User: The target is a BolA family transcriptional regulator from unclassified Pelagibacteraceae.

Target sequence: MINCMNLEKIKNLLINISQFEIIKIIDNSSSHASHKGVQGLLNNLTHVEIHVKNPNNLNRLDIHRQIYNNLNSEIELGLHSIEIKILKN

Starting nanobody, numbered sequentially: QVQLVESGGGLVQPGGSLRLSCAASGFTFSDYHFNWYRQVPGQGLEWVTSIKTDGTTRYADSVKGRFTVSRDNPKSTVSLQMNSLKPEDTGVYYCMAYDKADPGNTHWGQGTQVTVSS

The two are predicted to dock like this:
């Protein structure tokens, strides 16, 4: 339940992005739980993977910055790995 | 007019050190948290470290023990001391600031290149 609520929080933080399309958000926090600091914080997201489509051909840096600009509050809470996959159109 | 200007990048051998600076203007420095990100060739932006308005720091596991972030409120600068540099630390380092009261209010620098190569 907590992981579902955390992913919904990420979806809601990214909802206003319109220049590219968020396809999928994956919680990878448990796959990194062997890190000591991460194991103690499993009630917060530490590692996410975000899949996007880029129909407007924005450069990779612009996509990354828009995502990071919206996730500052989560980074404060422990999110520190955001993997962004740009899917083929 | 808000500006963040990174400096201090360069070419260094593995095991060497560099000190990056981020000079900030156009906003009340003490109200902002700061992050360092790096753009690794072929991948994208990776979070490196954070420093909050109260001086609290966090580090990515890959840099913990080697990098030290600090801030100097009177001089409106954030510094990143990078020791024991590795080739995997190569990238463009960006300073980013966001308002503690409005985290969506963010500003990015233009970056400084760090190259760790023999």
């Amino acid at each position: 339940m907590i992981n579902c609520m955390n992913l919904e929080k990420i979806k809601n933080l990214l909802i206003n992005i319109s220049q590219f399309e968020i396809i999928k958000i994956i919680d990878n926090s448990s796959s990194h739980a062997s890190h000591k600091g991460v194991q103690g914080l499993l009630n917060n997201l530490t590692h996410v993977e975000i899949h996007v489509k880029n129909p407007n051909n924005l450069n990779r840096l612009d996509i990354h910055r828009q995502i990071y600009n919206n996730l500052n509050s989560e980074i404060e809470l422990g999110l520190h790995s955001i993997e962004i996959k740009i899917l083929k159109n | 007019q808000v500006q963040l200007v990174e400096s201090g990048g360069g070419l260094v051998q593995p095991g060497g050190s560099l000190r990056l600076s981020c000079a900030a203007s156009g906003f009340t420095f003490s109200d902002y948290h700061f992050n360092w990100y790096r753009q690794v060739p072929g991948q994208g932006l990776e979070w490196v470290t954070s420093i909050k308005t109260d001086g609290t720091t966090r580090y990515a596991d890959s840099v913990k023990g080697r990098f030290t972030v600090s801030r100097d409120n009177p001089k409106s600068t954030v510094s990143l001391q990078m020791n024991s540099l590795k080739p995997e630390d190569t990238g463009v380092y960006y300073c980013m600031a966001y308002d503690k009261a409005d985290p969506g209010n963010t500003h990015w620098g233009q970056g400084t290149q760090v190259t760790v190569s023999s």

Advisor: All structures and binding effects here are model predictions, not experimental measurements.

User: What happens with Y98S and P103I together in the nanobody's CDR3?

Advisor: This mutant ranks far lower than the start. Y98 packs against target N72 and E76 and hydrogen-bonds to E76, while the P103 backbone bonds to N72. The mutant has no reliable pose, and neither replacement can be blamed alone.

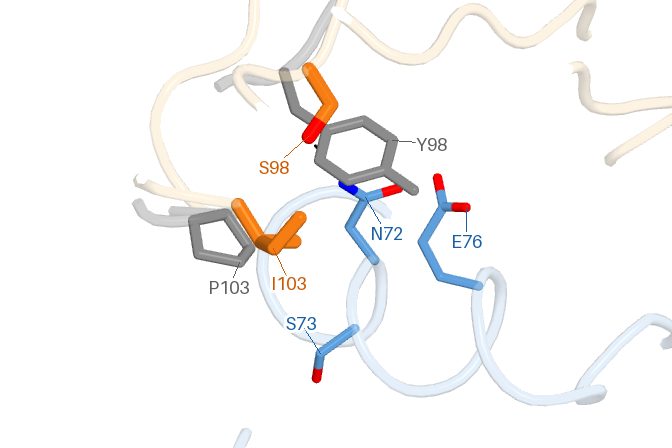
Y98S and P103I near target N72, S73 and E76, with old side chains gray, new ones orange and target residues blue. These views use one predicted model apiece and draw its polar contacts as dashes; the description keeps to bonds found in a majority of the models.

User: What about T106L, also in CDR3?

Advisor: It is predicted to weaken binding greatly. T106 rests against target N69 and hydrogen-bonds to it. Leucine lacks the hydroxyl and is bulkier, which may explain why no convincing pose emerges.

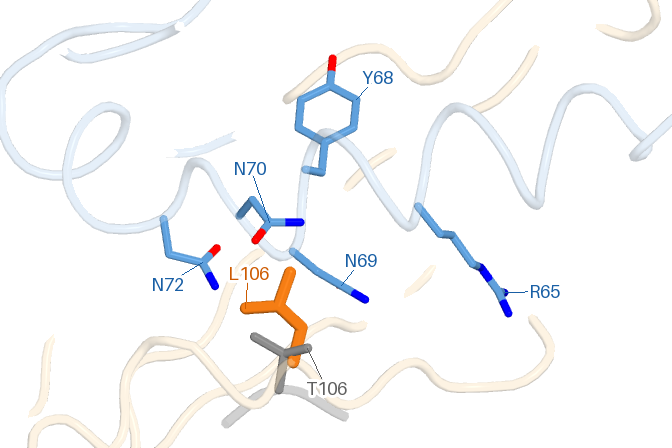
T106L laid onto the earlier pose, near target R65, Y68, N69, N70 and N72.

User: And T56S in CDR2 with N105S in CDR3?

Advisor: The ranking is essentially unchanged. Neither position touches the target consistently, before or after, so the start remains the working design.

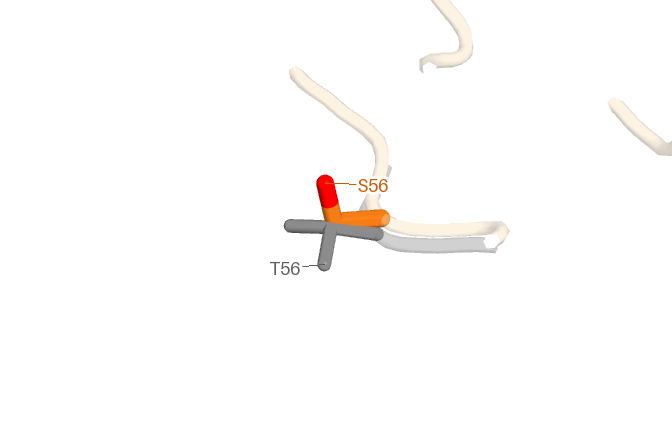
T56S, with no target residue close enough to draw.

User: How does K52H in CDR2 fare with Y98L?

Advisor: The pair is far inferior by the score. K52 forms a salt bridge with target E76, and Y98 hydrogen-bonds to the same carboxylate. The mutant cannot be placed confidently, perhaps because both partners of E76 change at once.

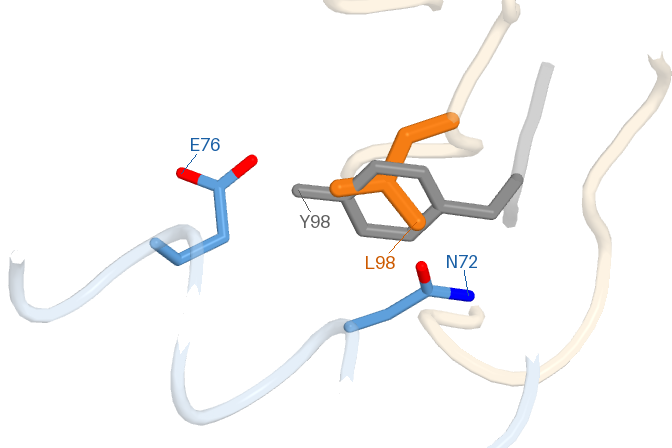
Y98L beside target N72 and E76.

User: What does R58N do in CDR2?

Advisor: It ranks about level and is not kept. R58 lies against target G78 and hydrogen-bonds to the backbone of I75 and G78. The shorter asparagine makes no lasting contact, and the nanobody's K52 also loses its salt bridge, so these interactions appear dispensable.

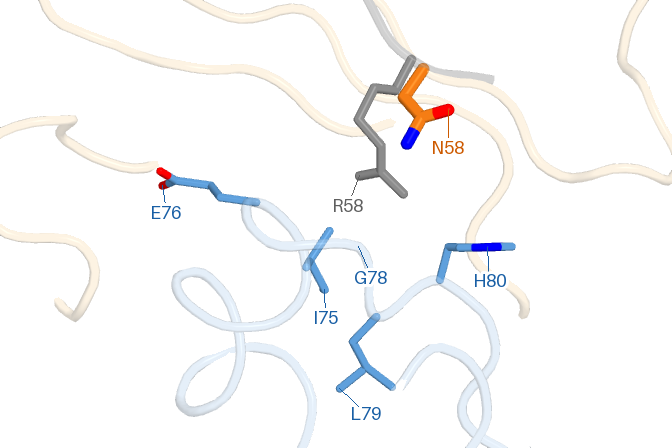
R58N near target I75, E76, G78, L79 and H80.

User: What about Y98H?

Advisor: Predicted binding stays about the same, so tyrosine remains. Histidine, another polar ring, preserves the packing on target N72 and E76 and the hydrogen bond to E76. Nearby, the nanobody's H33 gains contact with E76, and K52 trades its salt bridge for a bond to that residue's backbone.

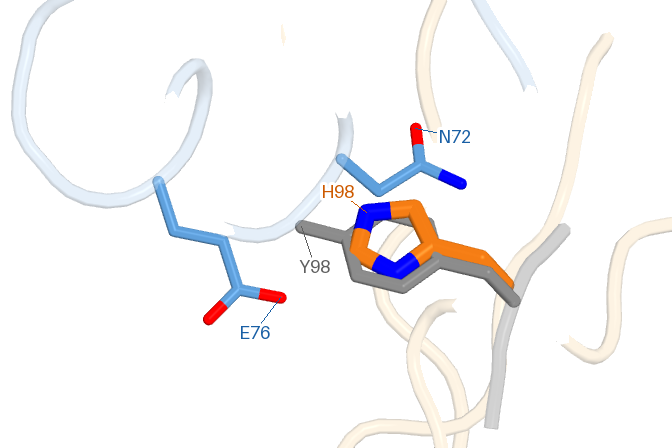
Y98H beside target N72 and E76.

User: And Y98I?

Advisor: It is predicted to destabilize the complex, and its pose is uncertain. Isoleucine is branched and nonpolar, so it probably replaces neither the flat ring against target N72 nor the hydrogen bond to E76.

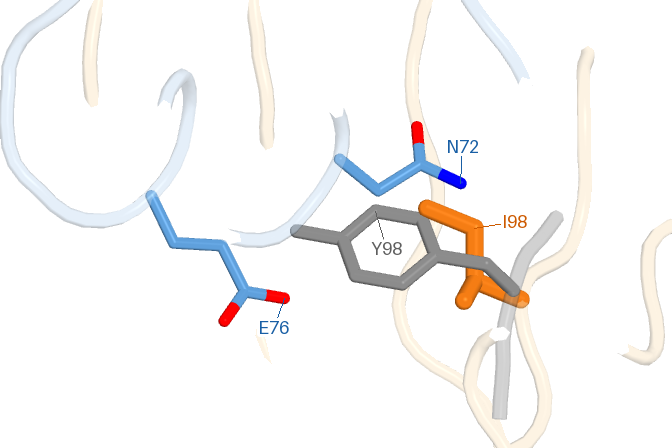
Y98I beside target N72 and E76.

User: What does S50M do in CDR2?

Advisor: It is predicted to strengthen binding and becomes the working design. Serine only grazes target I75, whereas methionine packs against both I75 and E76. Its long, flexible, nonpolar side chain plausibly fills space beside this helix that serine leaves open.

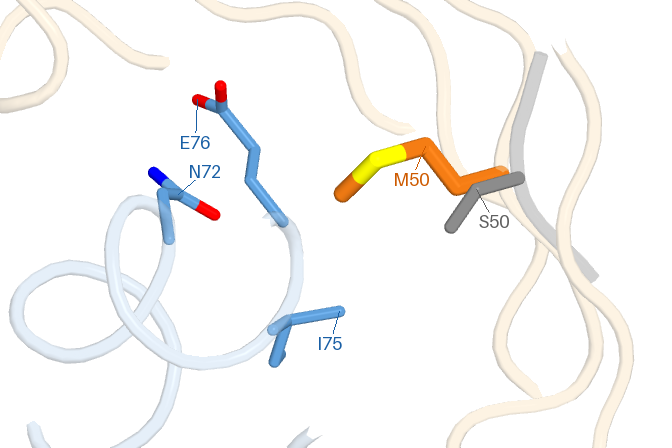
S50M near target N72, I75 and E76.

User: How does Y98K fare on that background?

Advisor: It ranks far below the working design. Lysine still touches target N72 and forms a salt bridge with E76. The nanobody's N35 and Y37 gain hydrogen bonds to N72, and its W47 meets target Y68, but K52 loses its salt bridge and P103 its backbone bond. Complementary charge seems a poor substitute for the ring.

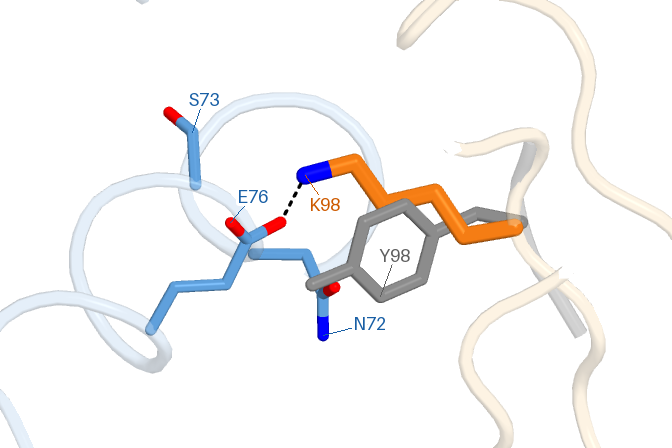
Y98K near target N72, S73 and E76.

User: And Y98W with P103F?

Advisor: Together they are predicted to destabilize the complex severely. Tryptophan still packs on target N72 and E76 but lacks tyrosine's hydrogen bond. Phenylalanine keeps the backbone bond to N72 and adds contact with target S73. The missing bond or the added bulk could be responsible, and the two replacements cannot be separated.

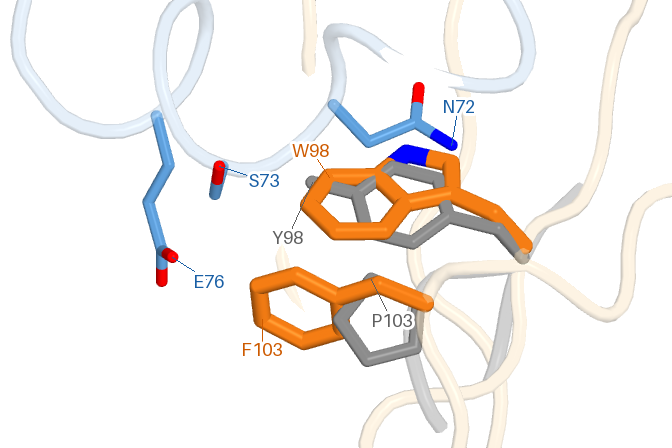
Y98W and P103F near target N72, S73 and E76.

User: What about R58L with Y59H in CDR2?

Advisor: The score hardly moves, and neither is kept. Leucine gives up arginine's bonds to the backbone of target I75 and G78 and rests against E76 instead, while the nanobody's K52 loses its salt bridge. Position 59 has no persistent contact either way. Again, arginine looks optional.

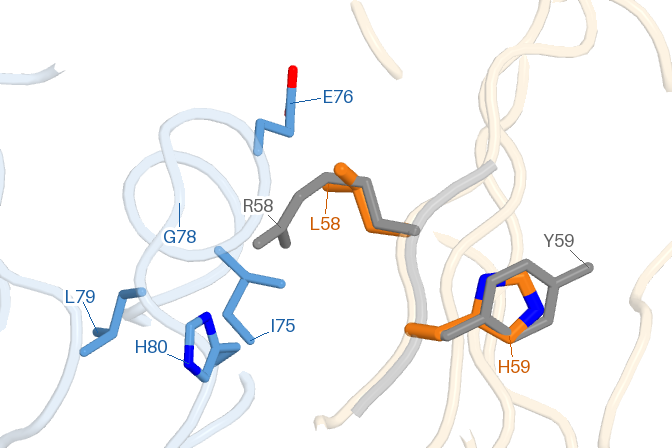
R58L and Y59H near target I75, E76, G78, L79 and H80.

User: What happens with K52L and, in CDR3, G104N?

Advisor: This mutant is superior by the score, and both replacements enter the working design. Leucine keeps the packing on target E76 without the salt bridge. Glycine only brushes target N69, and asparagine brushes N69 and N70. The nanobody's N35 gains a hydrogen bond to target N72, and R58 shifts from I75 and G78 to the E76 backbone. Neither replacement can take sole credit, but position 52 evidently needs no charge here.

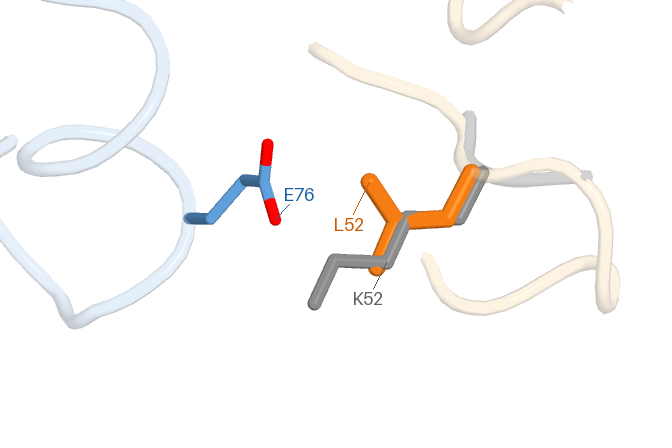
K52L beside target E76.

User: And H33G in CDR1?

Advisor: It is predicted to stabilize the complex and joins the working design. Histidine makes only marginal contact with target E76, and glycine makes no regular contact. The gains lie elsewhere on the nanobody: K100 forms a salt bridge with E76, M50 reaches target N72, and N104 packs against target N70. Removing the ring may give these residues room to settle.

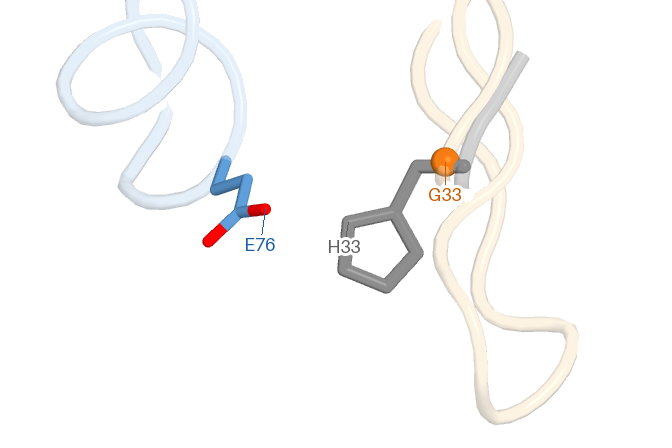
H33G near target E76.

User: What does L52F do?

Advisor: It is predicted to weaken binding. Phenylalanine packs on target E76 as leucine does, but framework W47 loses contact with target Y68, and framework D61 loses its hydrogen bonds to target H47 and H80. The larger ring may nudge the nanobody out of position.

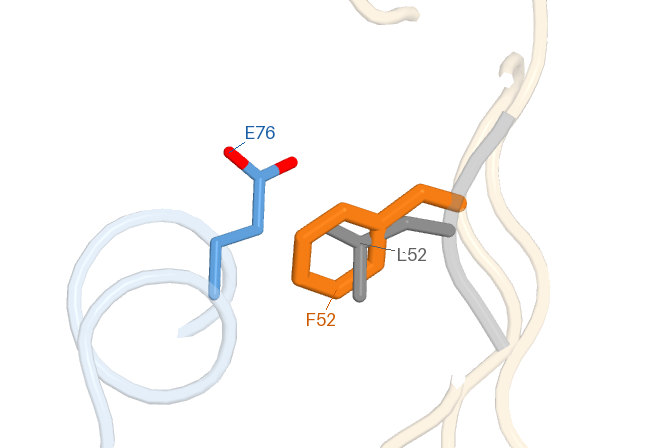
L52F beside target E76.

User: What about T56S alone?

Advisor: It ranks about even, so threonine stays. Neither side chain engages the target steadily. A backbone hydrogen bond from framework G42 to target R60 disappears, at no apparent cost.

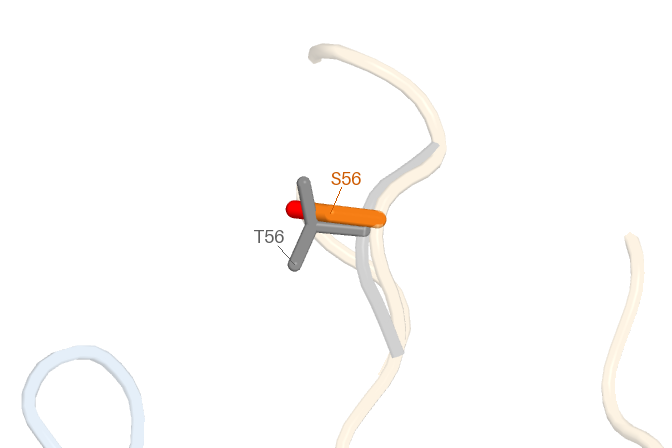
T56S, with no target residue within drawing range.

User: And R58W?

Advisor: It ranks lower. Tryptophan keeps a hydrogen bond to the backbone of target E76 and adds packing on target H80. However, the nanobody's D61 loses its bonds to target H47 and H80, and its W47 leaves target Y68. Since smaller residues are tolerated at 58 in earlier mutants, bulk is a plausible cause.

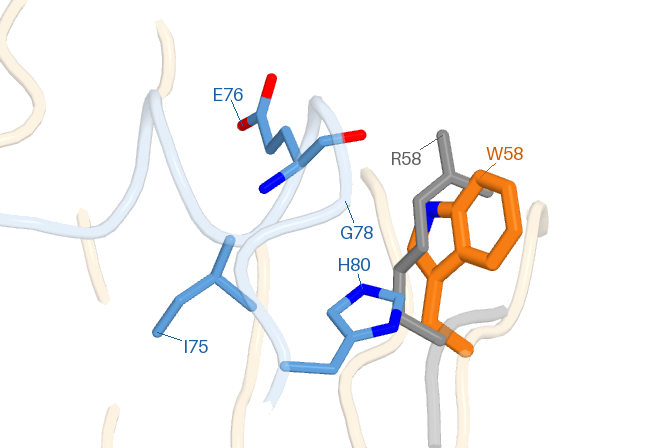
R58W near target I75, E76, G78 and H80.

User: Which design is best overall?

Advisor: The one carrying H33G, S50M, K52L and G104N. It ranks far higher than the start, and its interface is predicted with confidence.

Final sequence: QVQLVESGGGLVQPGGSLRLSCAASGFTFSDYGFNWYRQVPGQGLEWVTMILTDGTTRYADSVKGRFTVSRDNPKSTVSLQMNSLKPEDTGVYYCMAYDKADPNNTHWGQGTQVTVSS

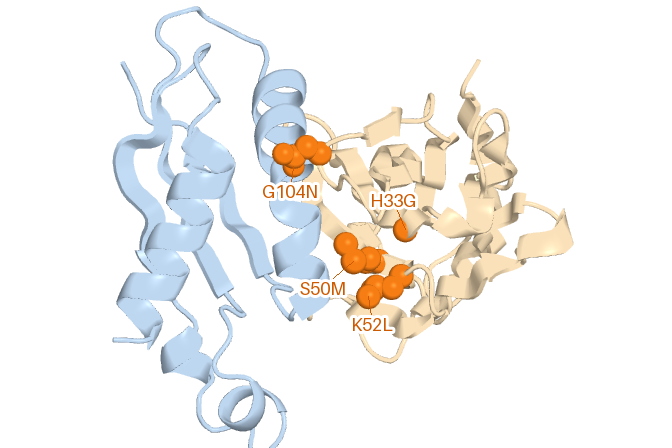
The final complex, with the target pale blue, the nanobody pale orange and side chains that differ from the start as orange spheres.

User: What does this target want from a binder?

Advisor: The predictions favor a broad surface along the target's helical stretch from R60 to E76. Nonpolar and aromatic framework residues cover much of it: L45 meets target L61, H64, R65 and Y68, Y37 meets Y68, W47 meets Y68, I75 and H80, and W108 meets R65. These positions are not varied, so their importance is inferred from contacts alone.

The target's asparagines are matched by hydrogen-bonding partners, with N69 bonded to the nanobody's T106 and W108, and N72 to its N35 and P103 backbone. Position 106 favors small, polar threonine over leucine. Position 98 favors a ring that also hydrogen-bonds to target E76, either tyrosine or histidine.

Around target I75 and E76, the favored arrangement is methionine at 50, leucine at 52 and glycine at 33, with K100 supplying the salt bridge. Positions 56, 58, 59 and 105 tolerate some change.

The predictions disfavor isoleucine or lysine at 98, phenylalanine at 52 and tryptophan at 58. A new salt bridge or extra packing does not ensure a better design when other contacts are lost in exchange.